Researcher: This site mixes lysine and arginine charges with exposed hydrophobic side chains and loop backbone that needs hydrogen-bond partners. How can an antibody Fv satisfy them together? The target is a PhnA domain-containing protein from Lactobacillales.

Target sequence: MRCNDELKIYDCLGNRLYNGDDVLVTKGLKIKGTQKKLKKGEKLKNIKLNEGIFSIRCHIEGIGVIEMKAESLRKLR

Starting Fv: VH: EVQLVESGGGLVQPGGSLRLSCAASGFTLREYLIHWVRQAPGKGLEWVAYINPSNGYTYYADSVKGRFTISADTSKNTAYLQMNSLRAEDTAVYYCARGVIVLYSDDDVIDYWGQGTLVTVSS VL: DIQMTQSPSSLSASVGDRVTITCRASQSISSALAWYQQKPGKAPKLLIYSASSLRSGVPSRFSGSRSGTDFTLTISSLQPEDFATYYCQQGKGDLYTFGQGTKVEIK

The predicted pose of the binder on its target:
Amino acid sequence: MRCNDELKIYDCLGNRLYNGDDVLVTKGLKIKGTQKKLKKGEKLKNIKLNEGIFSIRCHIEGIGVIEMKAESLRKLR
Amino acid sequence: EVQLVESGGGLVQPGGSLRLSCAASGFTLREYLIHWVRQAPGKGLEWVAYINPSNGYTYYADSVKGRFTISADTSKNTAYLQMNSLRAEDTAVYYCARGVIVLYSDDDVIDYWGQGTLVTVSS
Amino acid sequence: DIQMTQSPSSLSASVGDRVTITCRASQSISSALAWYQQKPGKAPKLLIYSASSLRSGVPSRFSGSRSGTDFTLTISSLQPEDFATYYCQQGKGDLYTFGQGTKVEIK
């Protein structure tokens, strides 16, 4: 049986996040393991809720999987 | 379970070469950074290199740059450290470890370590 | 290059003692500091990340703090299983640096 309590994770504005949501990055950031930098307002697609060290995971082609704090994100409608 | 298992250590003469393997299980290698960290007998930890297996991006400590090559085979879920032109000061236990890529680079962590493989460089 | 100066190199303490270990970064690393425990013959184990965040499964007697470039690991009540060497590690940018370690011995 999946003893599953739904992860309750909220973006920087208090909007609840779910698997599959799209979000915006709220700050410009350099990402380790690549020469790329995410810009403020850049869209990250298809996020996953994560029980690991940070609450959100997102796979980005050419970069890999990034974990992040939900407070750094803004949900798209 | 996240596990990393190093292999390939042994005794080698100065100037020789050795290839270490890091077999990963319980996670997909392509999703994380893989680090090598070494520890000389009785000494502290020294970071050696990392690879992003998703794109092949690598970084090396100055002490090994030009002599060591880190690589990954995502189809085998395994990373490698090719060590050439070995010196006595390369004698150490070599650990592979998993690194989490975070949105803020300030939060990057090394969260799981293997048990290490001993490399001895001696005449 | 960022240097991490860890102190003390070793200490002896009794079960129940409060133990404090410090690391100083040679320049600002924000909160990009982790603490590791290494027992003899074993791999290091992550205790604390982001200077003060306790990893799941680590006993609450461990805590970390930051004041500027000074970072502290505290064990509030030392237990026999806390005999180990402790390392700080910074990972700002693409380079990683460990402190030289602190060996904690139980009296």

Modeller: Every structure and outcome here is computed, and none is confirmed by experiment. Numbering is sequential along each chain. Binder residues carry VH or VL, and the others belong to the target. Each trial modifies the current lead, initially the starting Fv, and is compared with it.

Researcher: VH Asp111 rests against target Ile53, and VL Asp94 forms a salt bridge with Lys30. Are VH D111V and VL D94L together expected to enhance or reduce affinity?

Modeller: They are expected to reduce it. The valine only grazes Ile53, the leucine finds no steady partner, and hydrogen bonds to Ser72 and Ile53 disappear elsewhere. Losing the salt bridge may contribute.

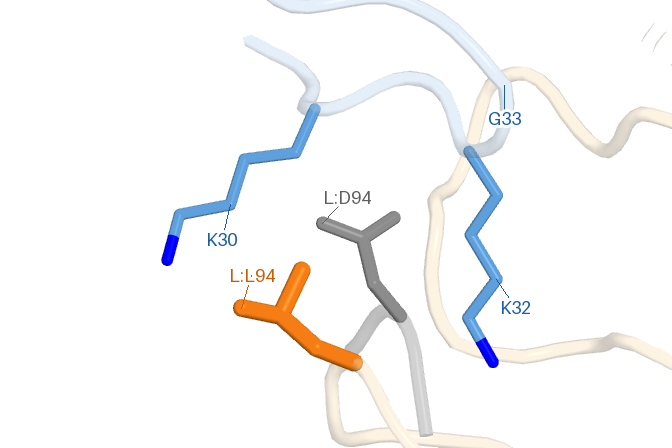
VL D94L near target Lys30, Lys32 and Gly33, with the old side chain gray, the new one orange and the target blue. Throughout, dashed lines are the polar contacts of just the one model drawn; the text follows the consensus of the predictions, so the two can differ.

Researcher: VH Ser54 brushes Ile63 and Gly64, VL Ser50 brushes Phe54, and the VL Gly93 backbone hydrogen-bonds to Lys32. Gain, loss or no change from VH S54T, VL S50E and VL G93I?

Modeller: A predicted loss. The complex cannot be modelled reliably, so contacts offer no explanation.

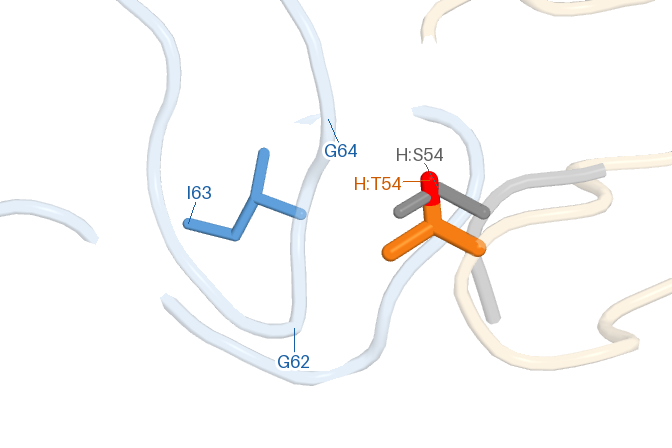
VH S54T near target Gly62, Ile63 and Gly64.

Researcher: VH Asp108 lies against Lys32 in a salt bridge. Your verdict on VH D108S: tighter, looser or the same predicted binding?

Modeller: About the same, so it is not kept. Serine hardly reaches Lys32. VH Tyr32 gains a hydrogen bond to Arg57, while VH Tyr104 loses its Leu29 contact and Ser72 bond. The salt bridge seems dispensable.

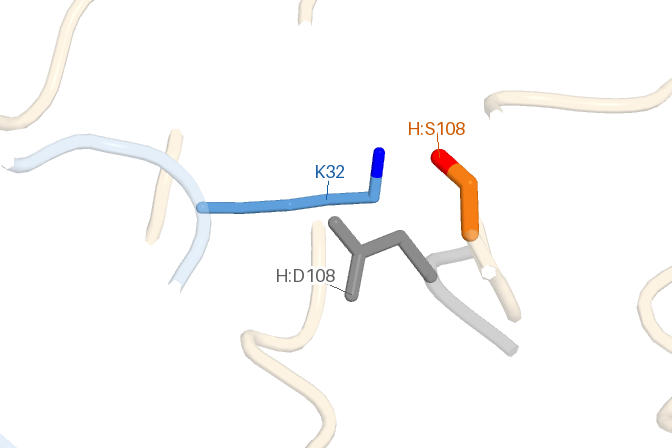
VH D108S beside target Lys32.

Researcher: VH Tyr32 lightly touches Arg57 and Glu67. Is VH Y32R, with VH D108K at that salt bridge, expected to raise or lower affinity?

Modeller: It is expected to lower it greatly, and no dependable pose emerges. Added positive charges near Arg57 and Lys32 plausibly cause repulsion.

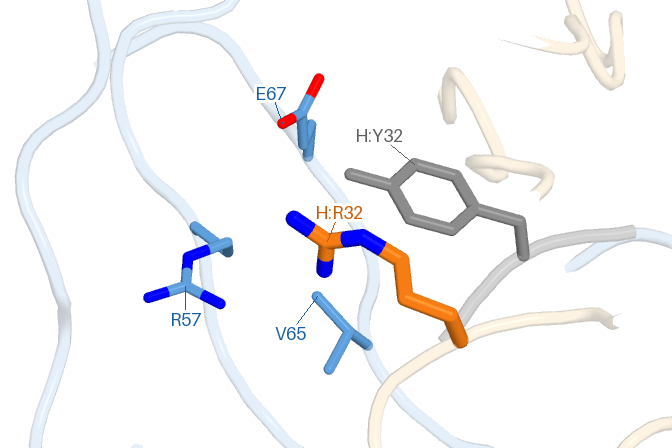
VH Y32R near target Arg57, Val65 and Glu67.

Researcher: VH Leu33 skims Lys32 and Gly33, while VH Tyr50 covers Gly33 and hydrogen-bonds to its backbone. Gain, loss or no change from VH L33E with VH Y50H?

Modeller: A large predicted loss, with the placement uncertain. Burying a carboxylate while shortening its aromatic neighbour could be costly.

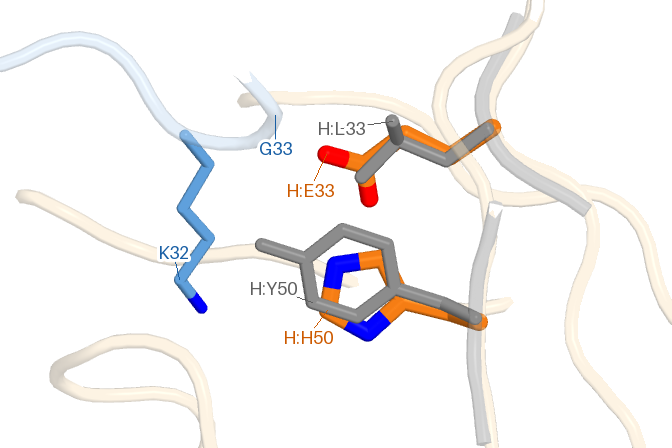
VH Y50H and VH L33E, laid onto the earlier design's pose, near target Lys32 and Gly33.

Researcher: VH Y32F alters the ring near Arg57 and Glu67, and VL D94N neutralizes the partner of Lys30. Tighter, looser or the same?

Modeller: Looser, as modelled. Phenylalanine grazes Arg57, asparagine only brushes Lys32 and Gly33, and VH Asn52 lets go of Gly33. Both replacements of VL Asp94 forfeit the Lys30 pairing, which suggests it helps here, though neither is tried alone.

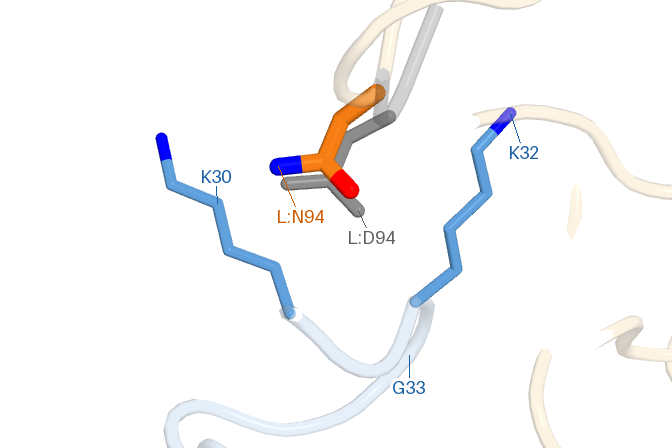
VL D94N near target Lys30, Lys32 and Gly33.

Researcher: VH Asn55 hydrogen-bonds to the Gly33 and Gly62 backbones, and VH Ser105 skims Lys30 and Lys32. Framework residue VL Tyr49 lies on Ile53 and Phe54, bonding to the Ile53 backbone. Should VH N55K, VH S105G and VL Y49N enhance or reduce affinity?

Modeller: The expectation is reduced affinity. The new contacts are unresolved, but replacing two well-engaged side chains is a plausible cause.

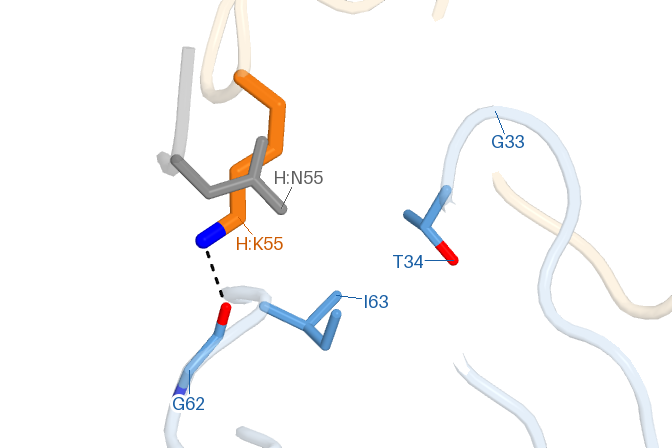
VH N55K near target Gly33, Thr34, Gly62 and Ile63.

Researcher: Gain, loss or no change from VH Y50H alone, replacing the tyrosine over Gly33?

Modeller: A computed loss. Histidine scarcely meets Gly33, probably being too short, and new hydrogen bonds from VH Tyr32 and VL Asp94 do not compensate. The earlier pair fares worse still, suggesting that VH L33E adds its own penalty.

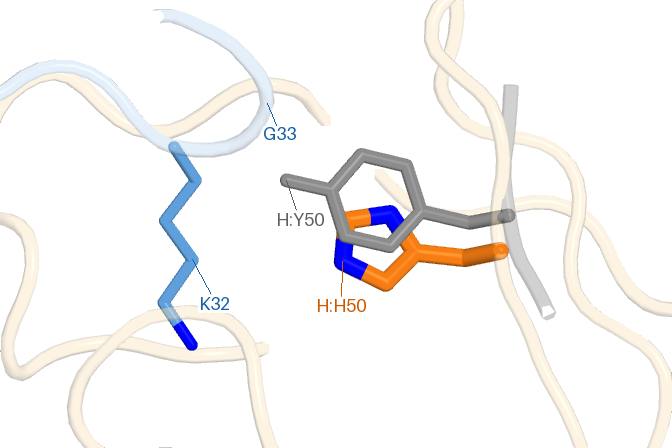
VH Y50H beside target Lys32 and Gly33.

Researcher: VH Tyr57 spans Gly33, Thr34 and Gln35, VL Tyr49 covers Ile53 and Phe54, and the VL Gly91 backbone bonds to Lys32. Your verdict on VH Y57I, VL Y49I and VL G91E?

Modeller: Much looser predicted binding, without a trustworthy pose. Isoleucines may substitute poorly for broad rings, and glutamate may crowd the space glycine leaves.

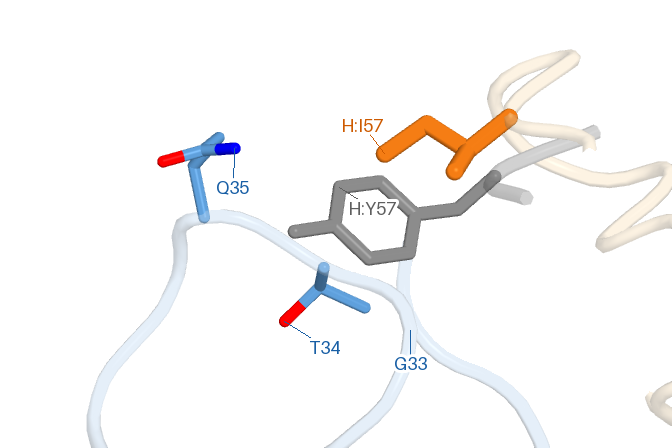
VH Y57I near target Gly33, Thr34 and Gln35.

Researcher: VH Asn52 bonds to the Gly33 and Ile63 backbones. VH Tyr104 contacts Lys27 and Leu29 and hydrogen-bonds to Ser72. Are VH N52G and VH Y104F expected to enhance or reduce affinity?

Modeller: They are expected to reduce it. Glycine just brushes Gly33, and phenylalanine keeps only Lys27. VH Ile101 picks up Ile31, but other bonds to the Gly33 and Ile53 backbones vanish. A thinner hydrogen-bond network is the likely cost.

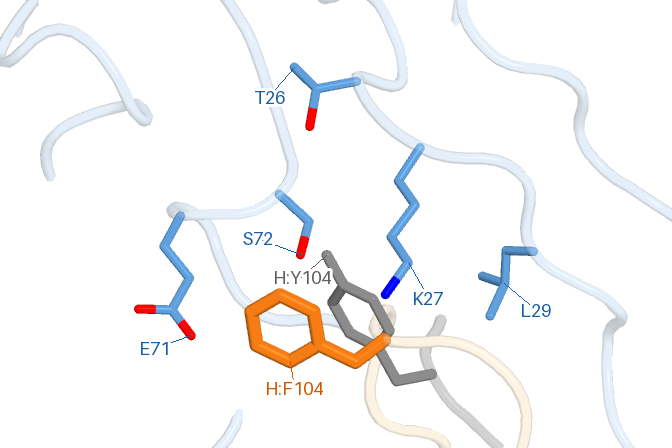
VH Y104F near target Lys27, Leu29 and Ser72.

Researcher: VL Gly93 meets Lys32 through a backbone hydrogen bond. Gain, loss or no change from VL G93S?

Modeller: A predicted loss, although serine keeps that bond. Elsewhere the Ser72 bond goes, while an Arg57 bond and Ile31 packing appear. These contacts do not explain the result.

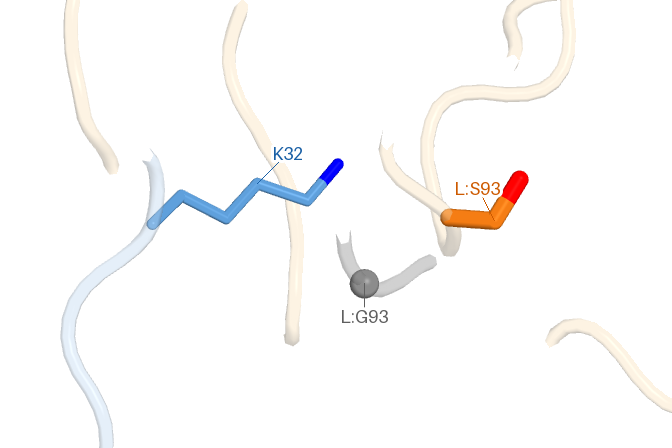
VL G93S beside target Lys32.

Researcher: In CDR-H3, VH Val100 sits against Glu67 and VH Val109 against Ile53. Tighter, looser or the same with VH V100P and VH V109P?

Modeller: Tighter in the prediction, and this becomes the current lead. Both prolines keep those contacts and add Phe54. VH Val102 and VH Tyr104 now pair backbone to backbone with Lys32 and Lys30 respectively, and VH Tyr32 bonds to Arg57, though some bonds to Gly33, Ile63 and Glu67 go. Proline restricts the backbone, so the pair may favor a better-fitting loop shape.

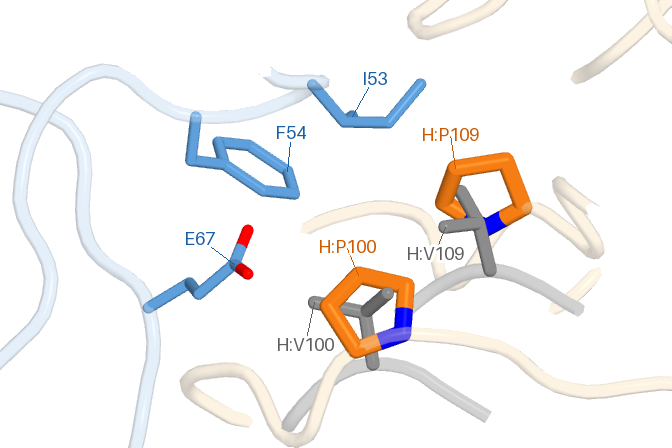
VH V100P and VH V109P near target Ile53, Phe54 and Glu67.

Researcher: VH Val102 touches Phe54 as well as Lys32, and VH Pro109 lies on Ile53 and Phe54. Should VH V102Q with VH P109M raise or lower affinity?

Modeller: Affinity is expected to fall sharply. Methionine keeps both contacts, while glutamine keeps the backbone bond but loses Phe54. VH Tyr104 trades Lys30 and Lys32 for Leu29 and Ser72. Longer, flexible side chains may undo the loop's fit.

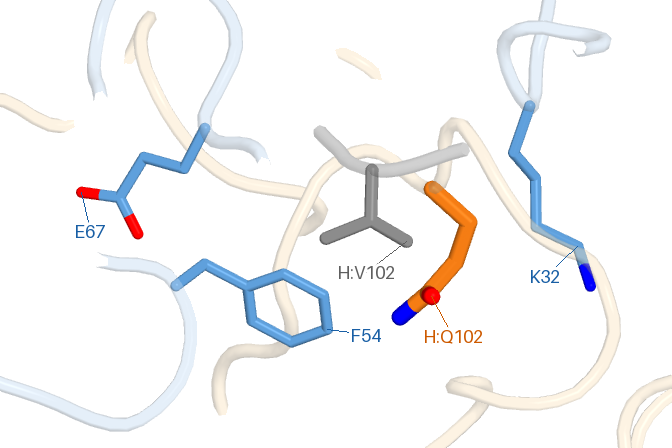
VH V102Q near target Lys32, Phe54 and Glu67.

Researcher: VH Glu31 forms a salt bridge with Arg57 and touches Val65, and VH Tyr50 still covers Gly33. Gain, loss or no change from VH E31W with VH Y50E?

Modeller: A large computed loss, with no reliable arrangement. Sacrificing both a charge pair and an aromatic contact is the probable reason.

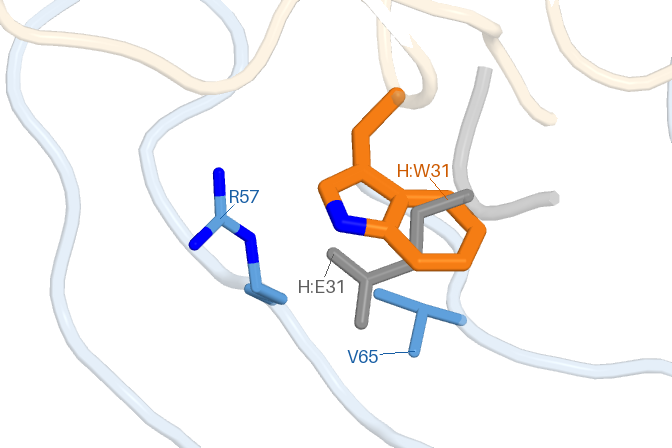
VH E31W beside target Arg57 and Val65.

Researcher: VH Asn52 rests on Gly33 and bonds to its backbone. Your verdict on VH N52H?

Modeller: Predicted binding is about the same, and asparagine stays. Histidine loses the bond but lies against Gly33 and Thr34, so packing may offset the loss.

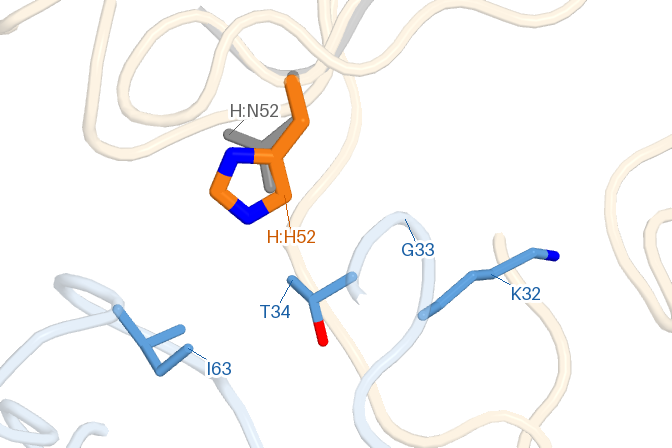
VH N52H near target Lys32, Gly33, Thr34 and Ile63.

Researcher: Is VH V102T, at the valine contacting Lys32 and Phe54, expected to enhance or reduce affinity?

Modeller: It is expected to enhance it, and it joins the current lead. Threonine keeps both contacts and adds a hydrogen bond to the Glu67 backbone. It probably suits this spot by preserving valine's branched shape while supplying a hydroxyl.

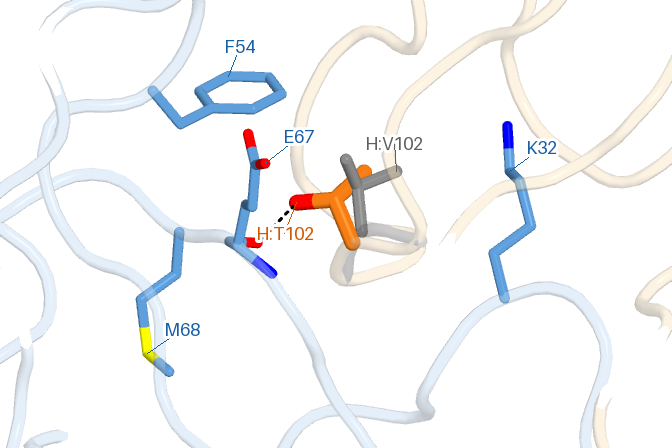
VH V102T near target Lys32, Phe54, Glu67 and Met68.

Researcher: VH Arg30 has no steady partner, while Lys32 meets both the VH Asp108 carboxylate and the VL Gly91 backbone. Gain, loss or no change from VH R30S, VH D108S and VL G91S?

Modeller: A predicted gain, and all three carry forward. VH Ser30 remains unengaged, VH Ser108 touches Lys32 without a salt bridge, and VL Ser91 keeps the backbone bond. No new contact accounts for the gain.

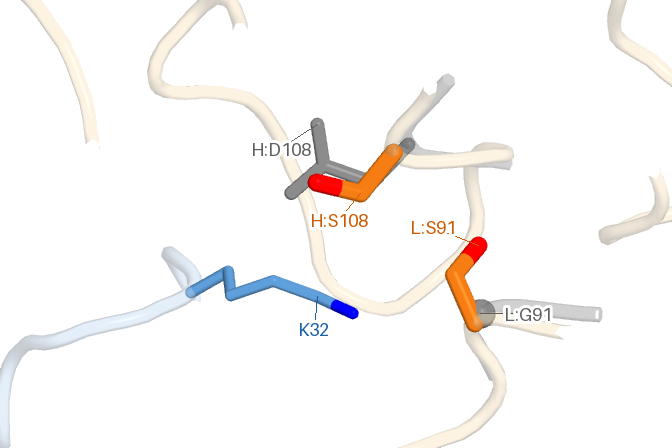
VH D108S and VL G91S beside target Lys32.

Researcher: VH Ser105 now grazes Leu29, and VL Arg55 grazes Ile53. Tighter, looser or the same with VH S105E and VL R55Y?

Modeller: Tighter, as modelled, and both enter the current lead. Tyrosine settles against Ile53, while glutamate only skims Lys32. CDR-H2 regains bonds to the Gly33, Gly62 and Ile63 backbones, though some packing on Lys32 and Phe54 goes. Better cover for Ile53 and negative charge near the lysines could each help.

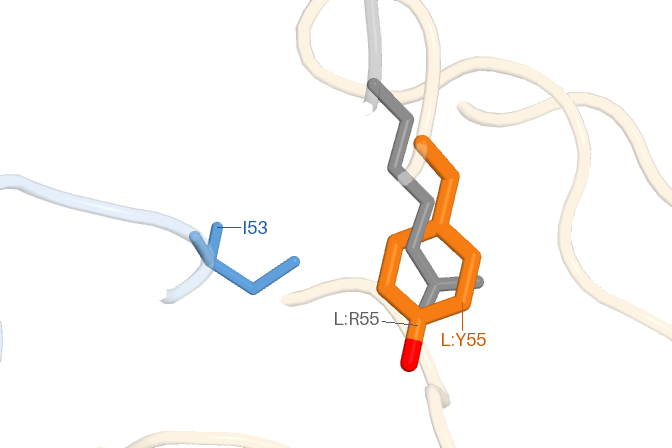
VL R55Y beside target Ile53.

Researcher: Which design is best overall?

Modeller: This one, carrying VH R30S, V100P, V102T, S105E, D108S and V109P, with VL R55Y and G91S. Its predicted binding is far better than the starting Fv's, and its interface is confidently modelled.

Final Fv: VH: EVQLVESGGGLVQPGGSLRLSCAASGFTLSEYLIHWVRQAPGKGLEWVAYINPSNGYTYYADSVKGRFTISADTSKNTAYLQMNSLRAEDTAVYYCARGPITLYEDDSPIDYWGQGTLVTVSS VL: DIQMTQSPSSLSASVGDRVTITCRASQSISSALAWYQQKPGKAPKLLIYSASSLYSGVPSRFSGSRSGTDFTLTISSLQPEDFATYYCQQSKGDLYTFGQGTKVEIK

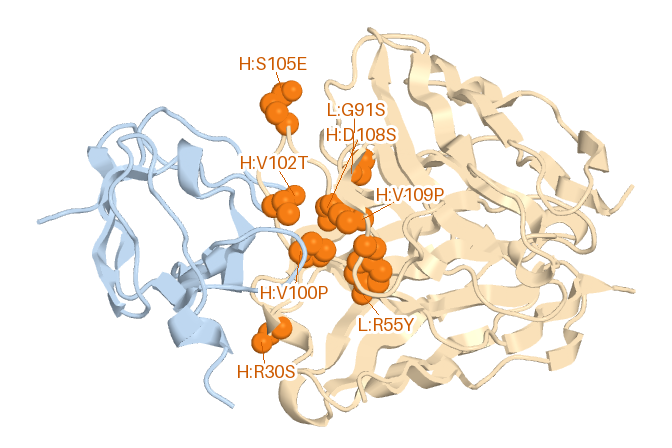
The final complex, with the target pale blue, the binder pale orange and side chains that differ from the start as orange spheres.

Researcher: What does this target want from a binder?

Modeller: The predictions favor a CDR-H3 that pairs with target backbone: VH Ile101 with Glu67, VH Thr102 with Lys32, and VH Tyr104 with Lys30. They favor prolines at VH 100 and 109, introduced only as a pair, and a small, branched hydroxyl side chain at VH 102. Alongside, VH Leu103 covers Leu29 and Met68.

They also favor tyrosines at VH 50 and 57 over the Gly33 loop and at VL 49 and 55 against Ile53, though only VH 50 is changed in isolation. Asparagines at VH 52 and 55 bond to target backbone, with histidine tolerated at the former. VH Glu31 and VH Asp106 supply acids for Arg57 and Lys69, whereas Lys32 seems content with hydrogen bonds from binder backbone.

Judging mostly from combined substitutions, the predictions argue against adding positive charge near Lys32 or Arg57, removing the acids at VH 31 or VL 94, placing an acid at VH 33, shrinking the contacting tyrosines, or putting long, flexible side chains at VH 102 and 109.